# Nanobody replacements against a bacterial flavin reductase domain protein

The target was a bacterial FMN-binding protein with a flavin reductase domain: MLKVIKPEAILDNPFKLIGKDQMLITACTKKISDDGNIITGRPNTMTANWGGLGVLWNKNVATVYIRPSRYTKEIIDETDTFSLSFLPERYKTALDYCGCHSGRNEDKFRATKLDVEYMNGTPWIKQARLVLFCQKLYSQELDSFKFVEEKVCNQFYRKNDFHTIYIGEITKVLAESRDLK

The starting nanobody was: EVQLLESGGGEVQPGGSLRLSCAASGFTISRRFVSWYRQAPGKQREWVSIILQDGQTGYAESVKGRFTISRDNAKNTLYLQMSSLRAEDTAVYYCARWGTTFSEVITAKDFAYWGQGTLVTVKP

Predicted starting complex, target first:
Amino acid sequence: MLKVIKPEAILDNPFKLIGKDQMLITACTKKISDDGNIITGRPNTMTANWGGLGVLWNKNVATVYIRPSRYTKEIIDETDTFSLSFLPERYKTALDYCGCHSGRNEDKFRATKLDVEYMNGTPWIKQARLVLFCQKLYSQELDSFKFVEEKVCNQFYRKNDFHTIYIGEITKVLAESRDLK
Amino acid sequence: EVQLLESGGGEVQPGGSLRLSCAASGFTISRRFVSWYRQAPGKQREWVSIILQDGQTGYAESVKGRFTISRDNAKNTLYLQMSSLRAEDTAVYYCARWGTTFSEVITAKDFAYWGQGTLVTVKP
């Protein structure tokens, strides 16, 4: 059972949480119907193992990096919120699948049997043990002229496929209740 | 506590203009979907306009081109600029904020918080 906690109550080490356990970045577009309803577009998710948790502009923030080739980038650029879902280890195969396949041409949720839930129009993964809901604050494509260490640029961006940095304010955190005292 | 307080209603002549305000407290207006609704005497409440978190706006067909929804995030206030007013615009106008929902479609039934309303009367 998931419950709301403050970001400051997250106990996970970010290097393990993001870098080893990985996360699912999930987003959808929104549109307003003629009746004033909000209808979500098809949600999409991708696996990511690069990111950060920190404080910027006096806000608790998450940072994610998305390459231009990812279908998720098209979606996240056209919406204002996204979620970061961290799943128990038993879902590693699903994480591997979402990292290797594009949602452009298939329904990854059906393929992996992951369930989408919504929080005020923001999709998230029901199987998660920890979810961070983020409102975008800033995005910027990495600038090739700004690499102080040229080897990094040469190693990771030989195709000129620079990640876009997204900084989002963490506005709500859901965590598994068994992680509580 | 979440509170919404409408103001700016009054009497106007047909073709006139009026700006409604809705002061929000207990939440940050830019992080929620916020809407204007209205209820004419003897009629059901009807949707007027909505503004989404990203600034995307929507309008009922009956008010398109005449009404403009906006917000001032620094003042935590929602506005409805009404122009070219008609007799059929006479109603009590409410601002509303949606509660937490887990649905993929967000509808009027998901409204958790309403203001007390402000009366707009367009003279015959």

Both the structures and the effects on binding were computed, by predicting each complex and scoring its interface, and neither was measured. Numbering is sequential along each chain, with no antibody scheme applied.

The site consisted mostly of strands, including target Lys30 to Thr40, along with target loop residues Asp80 and Asn120. Each mutant was built from and compared with the reference, meaning the best design up to that point.

## The three CDRs

The first mutant, S30N with F33Q, was disfavored by the calculation. In CDR1, Ser30 had made a backbone hydrogen bond to target Gln135, while Phe33 lay against target Lys30, Ile38 and Asn120. The mutant could not be placed reliably, so its contacts offered no explanation.

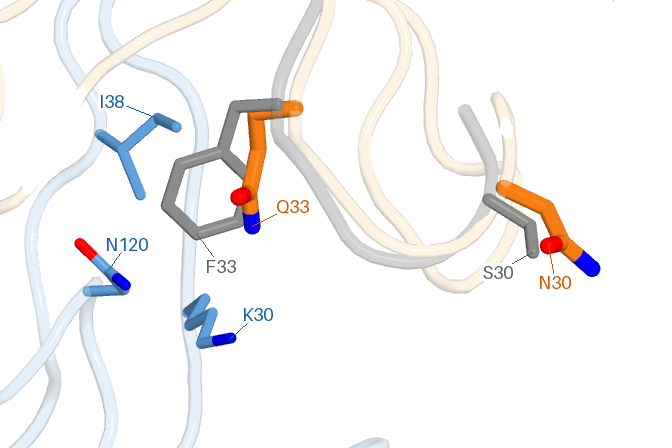
F33Q and S30N near target Lys30, Ile38 and Asn120, with old side chains gray, new ones orange and target residues blue. These views use one predicted model apiece and draw its polar contacts as dashes; the discussion ignores those that don't recur across predictions.

Combining R31Y, F33M and Q56I lowered predicted affinity. Binder Arg31 had formed a salt bridge with target Glu169, and Gln56 had touched target Ile32. Losing the charge or the Phe33 ring may have mattered, but the new binding mode was uncertain.

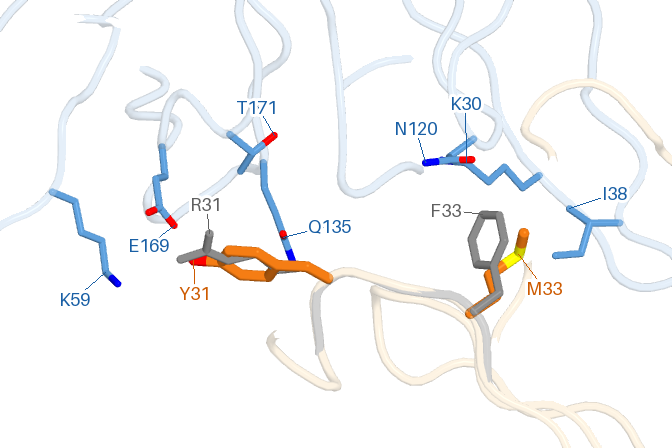
R31Y and F33M, overlaid on the earlier pose, near target Lys30, Ile38, Lys59 and Glu169.

D54K, in CDR2, was inferior by the score. Asp54 had made a backbone hydrogen bond to target Asp80 despite their like charges. Lysine might have seemed the natural partner, yet no dependable complex emerged to show why it fared worse.

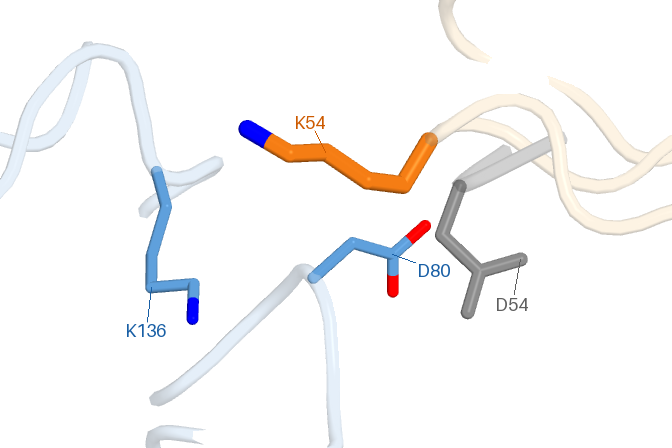
D54K beside target Asp80 and Lys136.

The calculation disfavored the CDR3 pair F102M and I106N. Phe102 had rested on target Met119, and Ile106 had met target Ile38 through both packing and backbone pairing. Reduced hydrophobic contact was a plausible cause, though the mutant's position was unresolved.

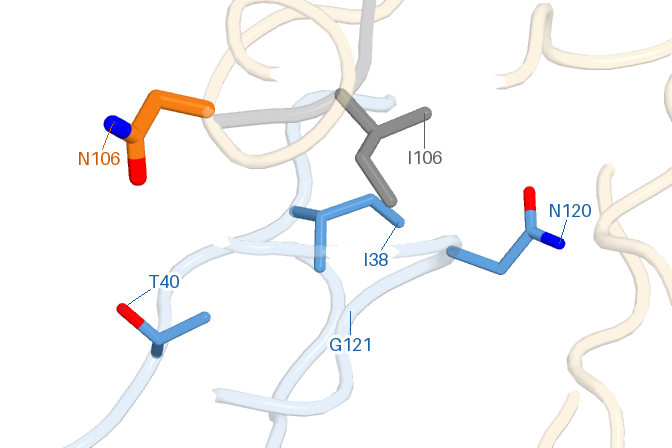
I106N among target Ile38, Thr40, Asn120 and Gly121.

## CDR3 beside target Asn120 and Thr40

With W98L, predicted affinity was far higher, and this mutant became the reference. Trp98 had made no stable target contact, whereas Leu98 packed against target Asn120. Binder Gly99 gained a backbone hydrogen bond to that residue too, although Glu104 lost its backbone pairing with target Thr40. The bulky indole may have kept the loop from settling.

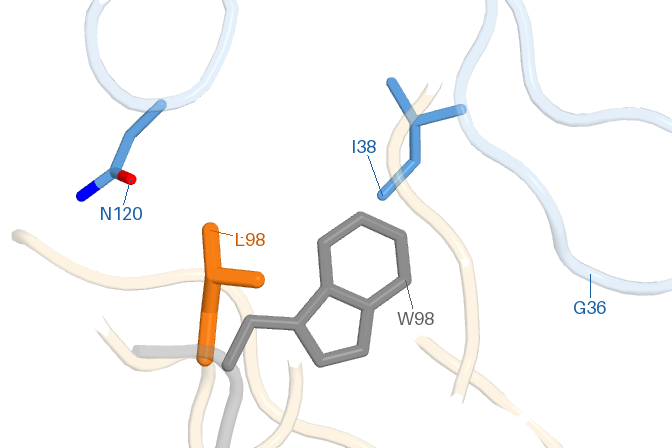
W98L near target Gly36, Ile38 and Asn120.

L98N scored about the same, so leucine stayed. Asn98 hydrogen-bonded to target Asn120 in place of packing, the binder's Gly99 bond disappeared, and its Glu104 pairing returned. Since a polar residue served equally well, the earlier gain probably came from removing tryptophan.

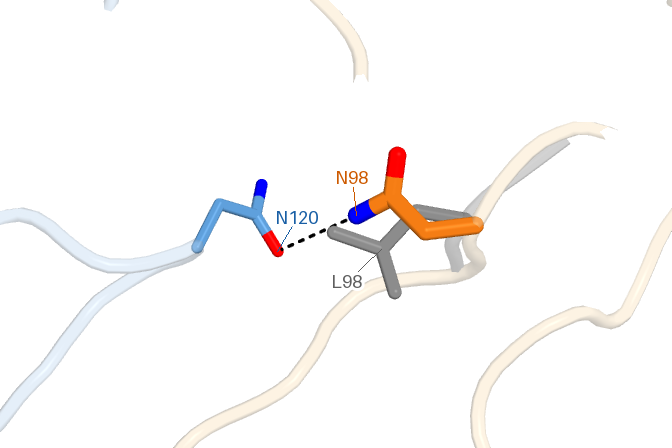
L98N next to target Asn120.

L98S with E104P was superior by the score, and both were carried forward. Ser98 had no lasting target contact. Pro104 lay against target Tyr118, as glutamate had, and restored backbone hydrogen bonding with target Thr40. Proline restricts the backbone and may have steadied this pairing, but its contribution was not isolated.

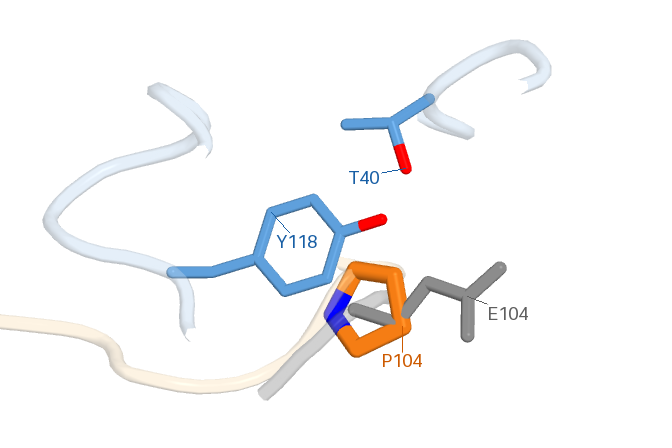
E104P with target Thr40 and Tyr118.

## Around target Lys30, Asp80 and Glu169

D54N left predicted affinity essentially unchanged and was not kept. Asn54 still touched target Asp80, shedding both the charge repulsion and the backbone hydrogen bond. Those effects may have cancelled.

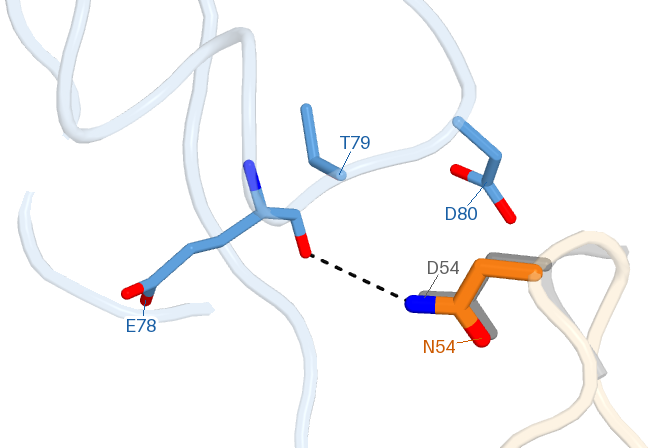
D54N alongside target Glu78, Thr79 and Asp80.

Together, R32K, F33D and P104V were strongly disfavored by the calculation. Binder residue 32 only grazed target Asn120 in either form. Asp33 gained a salt bridge to target Lys30 but lost the ring's contact with target Asn120, and Val104 retained proline's contacts. These changes hardly explained so large a drop, though a looser CDR3 was one possibility.

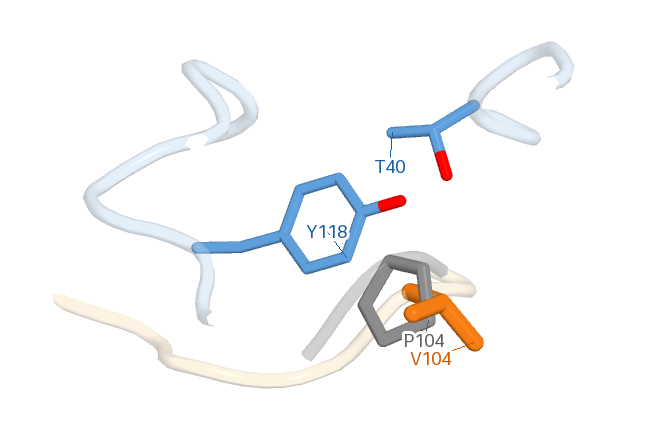
P104V with target Thr40 and Tyr118.

The combination of F33D, Q53T and T100E had higher predicted affinity and became the reference. Asp33 again bridged to target Lys30 while touching target Ile38. Where Gln53 had simply leaned on target Asp80, Thr53 hydrogen-bonded to it and to target Lys30. Glu100 replaced threonine's glancing contact with a hydrogen bond to target Asn120.

This polar network apparently outweighed losses such as the bond from binder Ser30 to target Gln135, though no single replacement could be credited. The result also suggested that F33D alone had not caused the preceding drop.

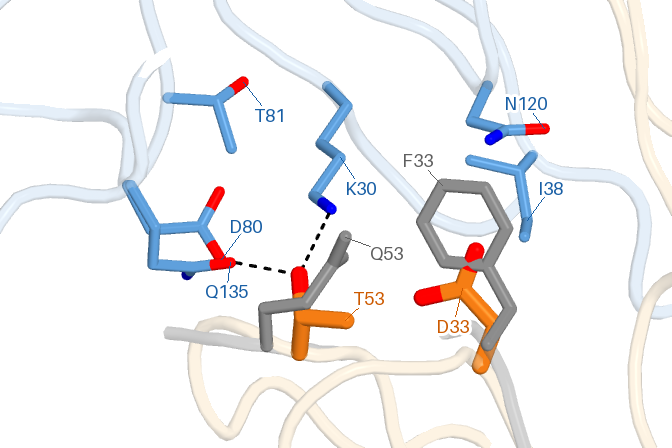
F33D and Q53T near target Lys30, Ile38, Asp80 and Asn120.

A mutant carrying R31K, D54F and E100D was inferior by the score. Lys31 kept the salt bridge to target Glu169 but lost arginine's contacts with target Gln135. Phe54 lay against target Asp80 and Lys136 without the former backbone bond, while Asp100 still bonded to target Asn120. Binder residues 52, 53, 54 and 56 all lost contacts with target Lys30, suggesting a disturbed CDR2.

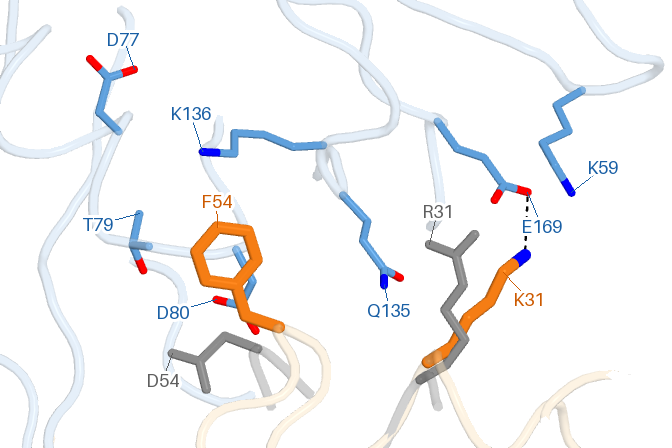
R31K and D54F among target Asp80, Gln135, Lys136 and Glu169.

R31Q was neither favored nor disfavored, and arginine remained. Gln31 exchanged the salt bridge with target Glu169 for a hydrogen bond and no longer reached target Gln135. Relief of repulsion from target Lys59, plus the return of binder Ser30's backbone bond, may have compensated.

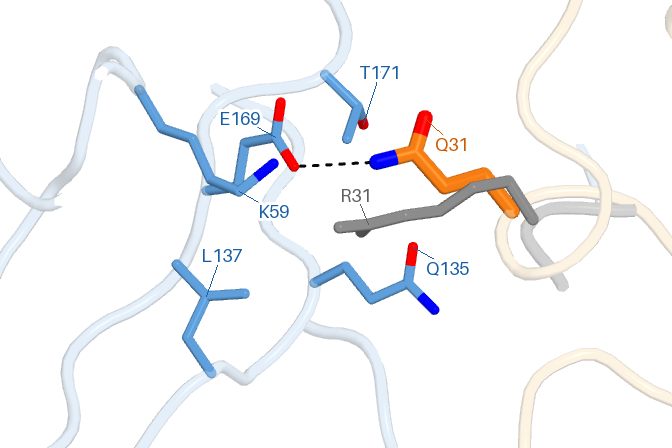
R31Q near target Lys59, Gln135 and Glu169.

## The target's Ile32–Ile38 patch and Asn120 loop

Predicted affinity was lower for G58A with I106N. Ala58 made fuller contact with target Ile32 than glycine had. Asn106 preserved the backbone pairing with target Ile38 but lost the packing against it. That loss seemed the likelier cause, consistent with the earlier I106N mutant, although neither tested it alone.

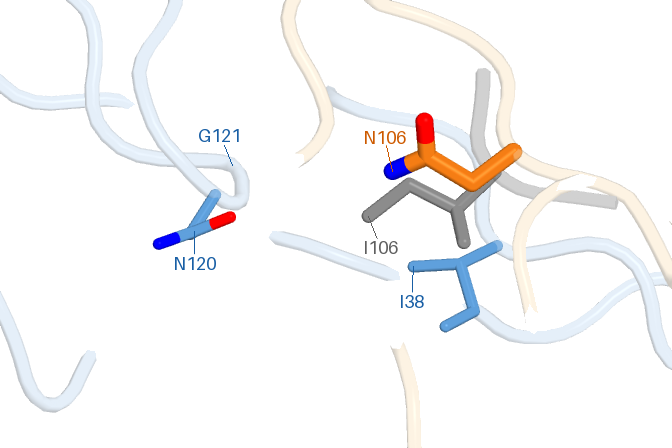
I106N near target Ile38, Asn120 and Gly121.

E100D alone was level with the reference by the score and was not adopted. The shorter acid still hydrogen-bonded to target Asn120. This pointed to R31K or D54F as the liability in the earlier triple mutant.

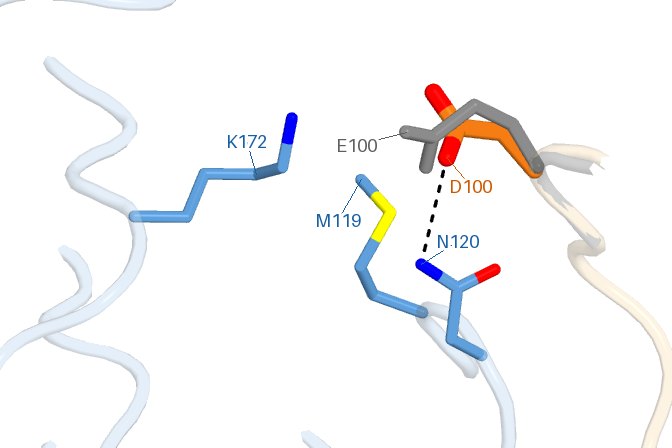
E100D beside target Met119, Asn120 and Lys172.

Pairing E100Y with S103V gave a far lower predicted affinity. Tyr100 lost the hydrogen bond and merely brushed target Asn120 and Lys172. Binder residue 103 scarcely reached target Tyr118 before or after, so suspicion fell mainly on position 100.

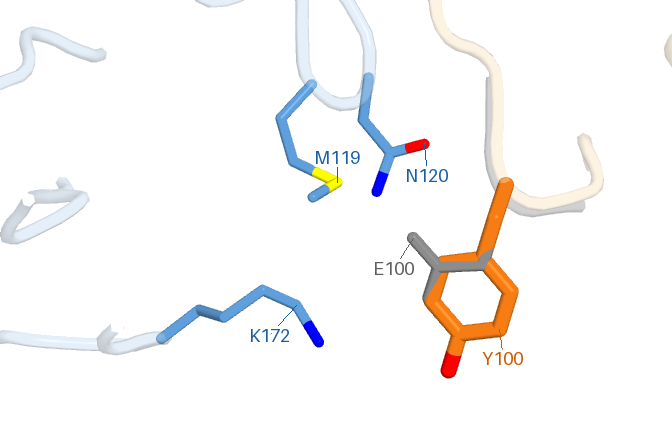
E100Y near target Met119, Asn120 and Lys172.

The calculation disfavored L52Q with T101V. Gln52 stayed against target Ile32 and Ile38, but it and binder Thr53 and Asp54 lost contacts with target Lys30. Val101 kept threonine's backbone bonds to target Asn120, making the CDR2 replacement the more probable cause.

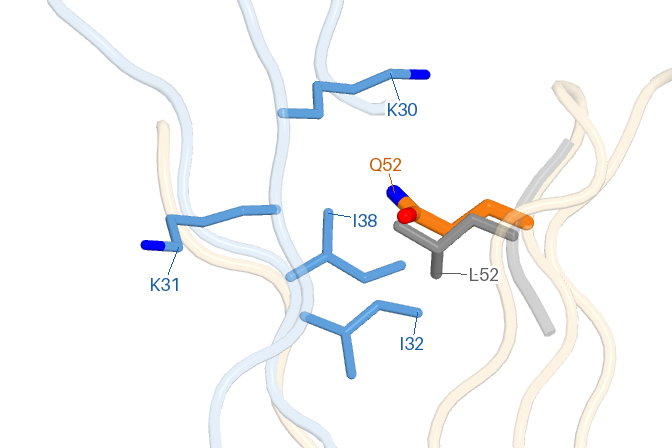
L52Q with target Lys30, Lys31, Ile32 and Ile38.

E100F was far inferior by the score. The ring packed against target Met119 but could not supply glutamate's hydrogen bond to target Asn120, and binder Leu52 and Asp54 lost contact with target Lys30. New contacts from binder Gly99 and Ile106 to target Asn120 did not make up the difference. Taken with the aspartate and tyrosine mutants, this suggested a preference for an acidic hydrogen-bond acceptor over an aromatic ring.

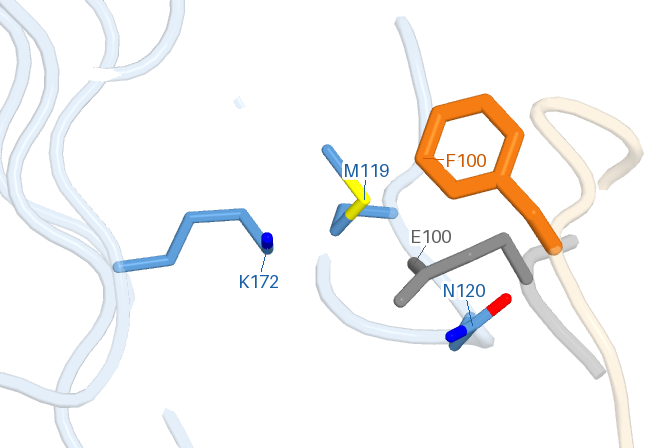
E100F alongside target Met119, Asn120 and Lys172.

## The whole interface

The best design overall carried F33D, Q53T, W98S, T100E and E104P. Its predicted affinity was far higher than the starting nanobody's, and its interface was modelled with confidence.

Its sequence was: EVQLLESGGGEVQPGGSLRLSCAASGFTISRRDVSWYRQAPGKQREWVSIILTDGQTGYAESVKGRFTISRDNAKNTLYLQMSSLRAEDTAVYYCARSGETFSPVITAKDFAYWGQGTLVTVKP

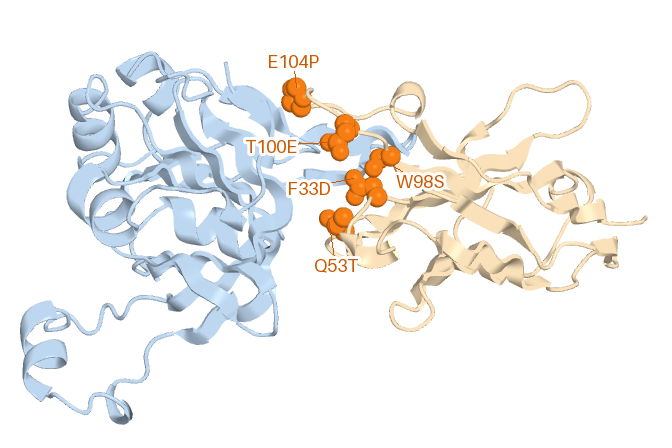
The final complex, with the target pale blue, the binder pale orange and side chains that differ from the start as orange spheres.

The predictions favored a binder that combined hydrophobic cover with well-placed polar groups. Binder Trp47, Ile50, Leu52 and Ile106 covered the patch formed by target Ile32 and Ile38, although the first two were never varied. Beside it, an acid at binder position 33 and a small hydroxyl side chain at 53 engaged target Lys30, a pairing favored in combination with Glu100.

In CDR3, the calculation preferred a residue smaller than tryptophan at 98 and either acid at 100. Binder positions 101, 104 and 106 paired through their backbones with target Asn120, Thr40 and Ile38, with proline fitting well at 104, while Phe102 covered target Met119. Binder positions 31 and 54 tolerated neutral amides.

The clearest things to avoid in the binder were tryptophan at 98, aromatics at 100 and lysine at 54. Polar replacements for Leu52 or Ile106 also looked unfavorable, though that evidence came only from combined mutants.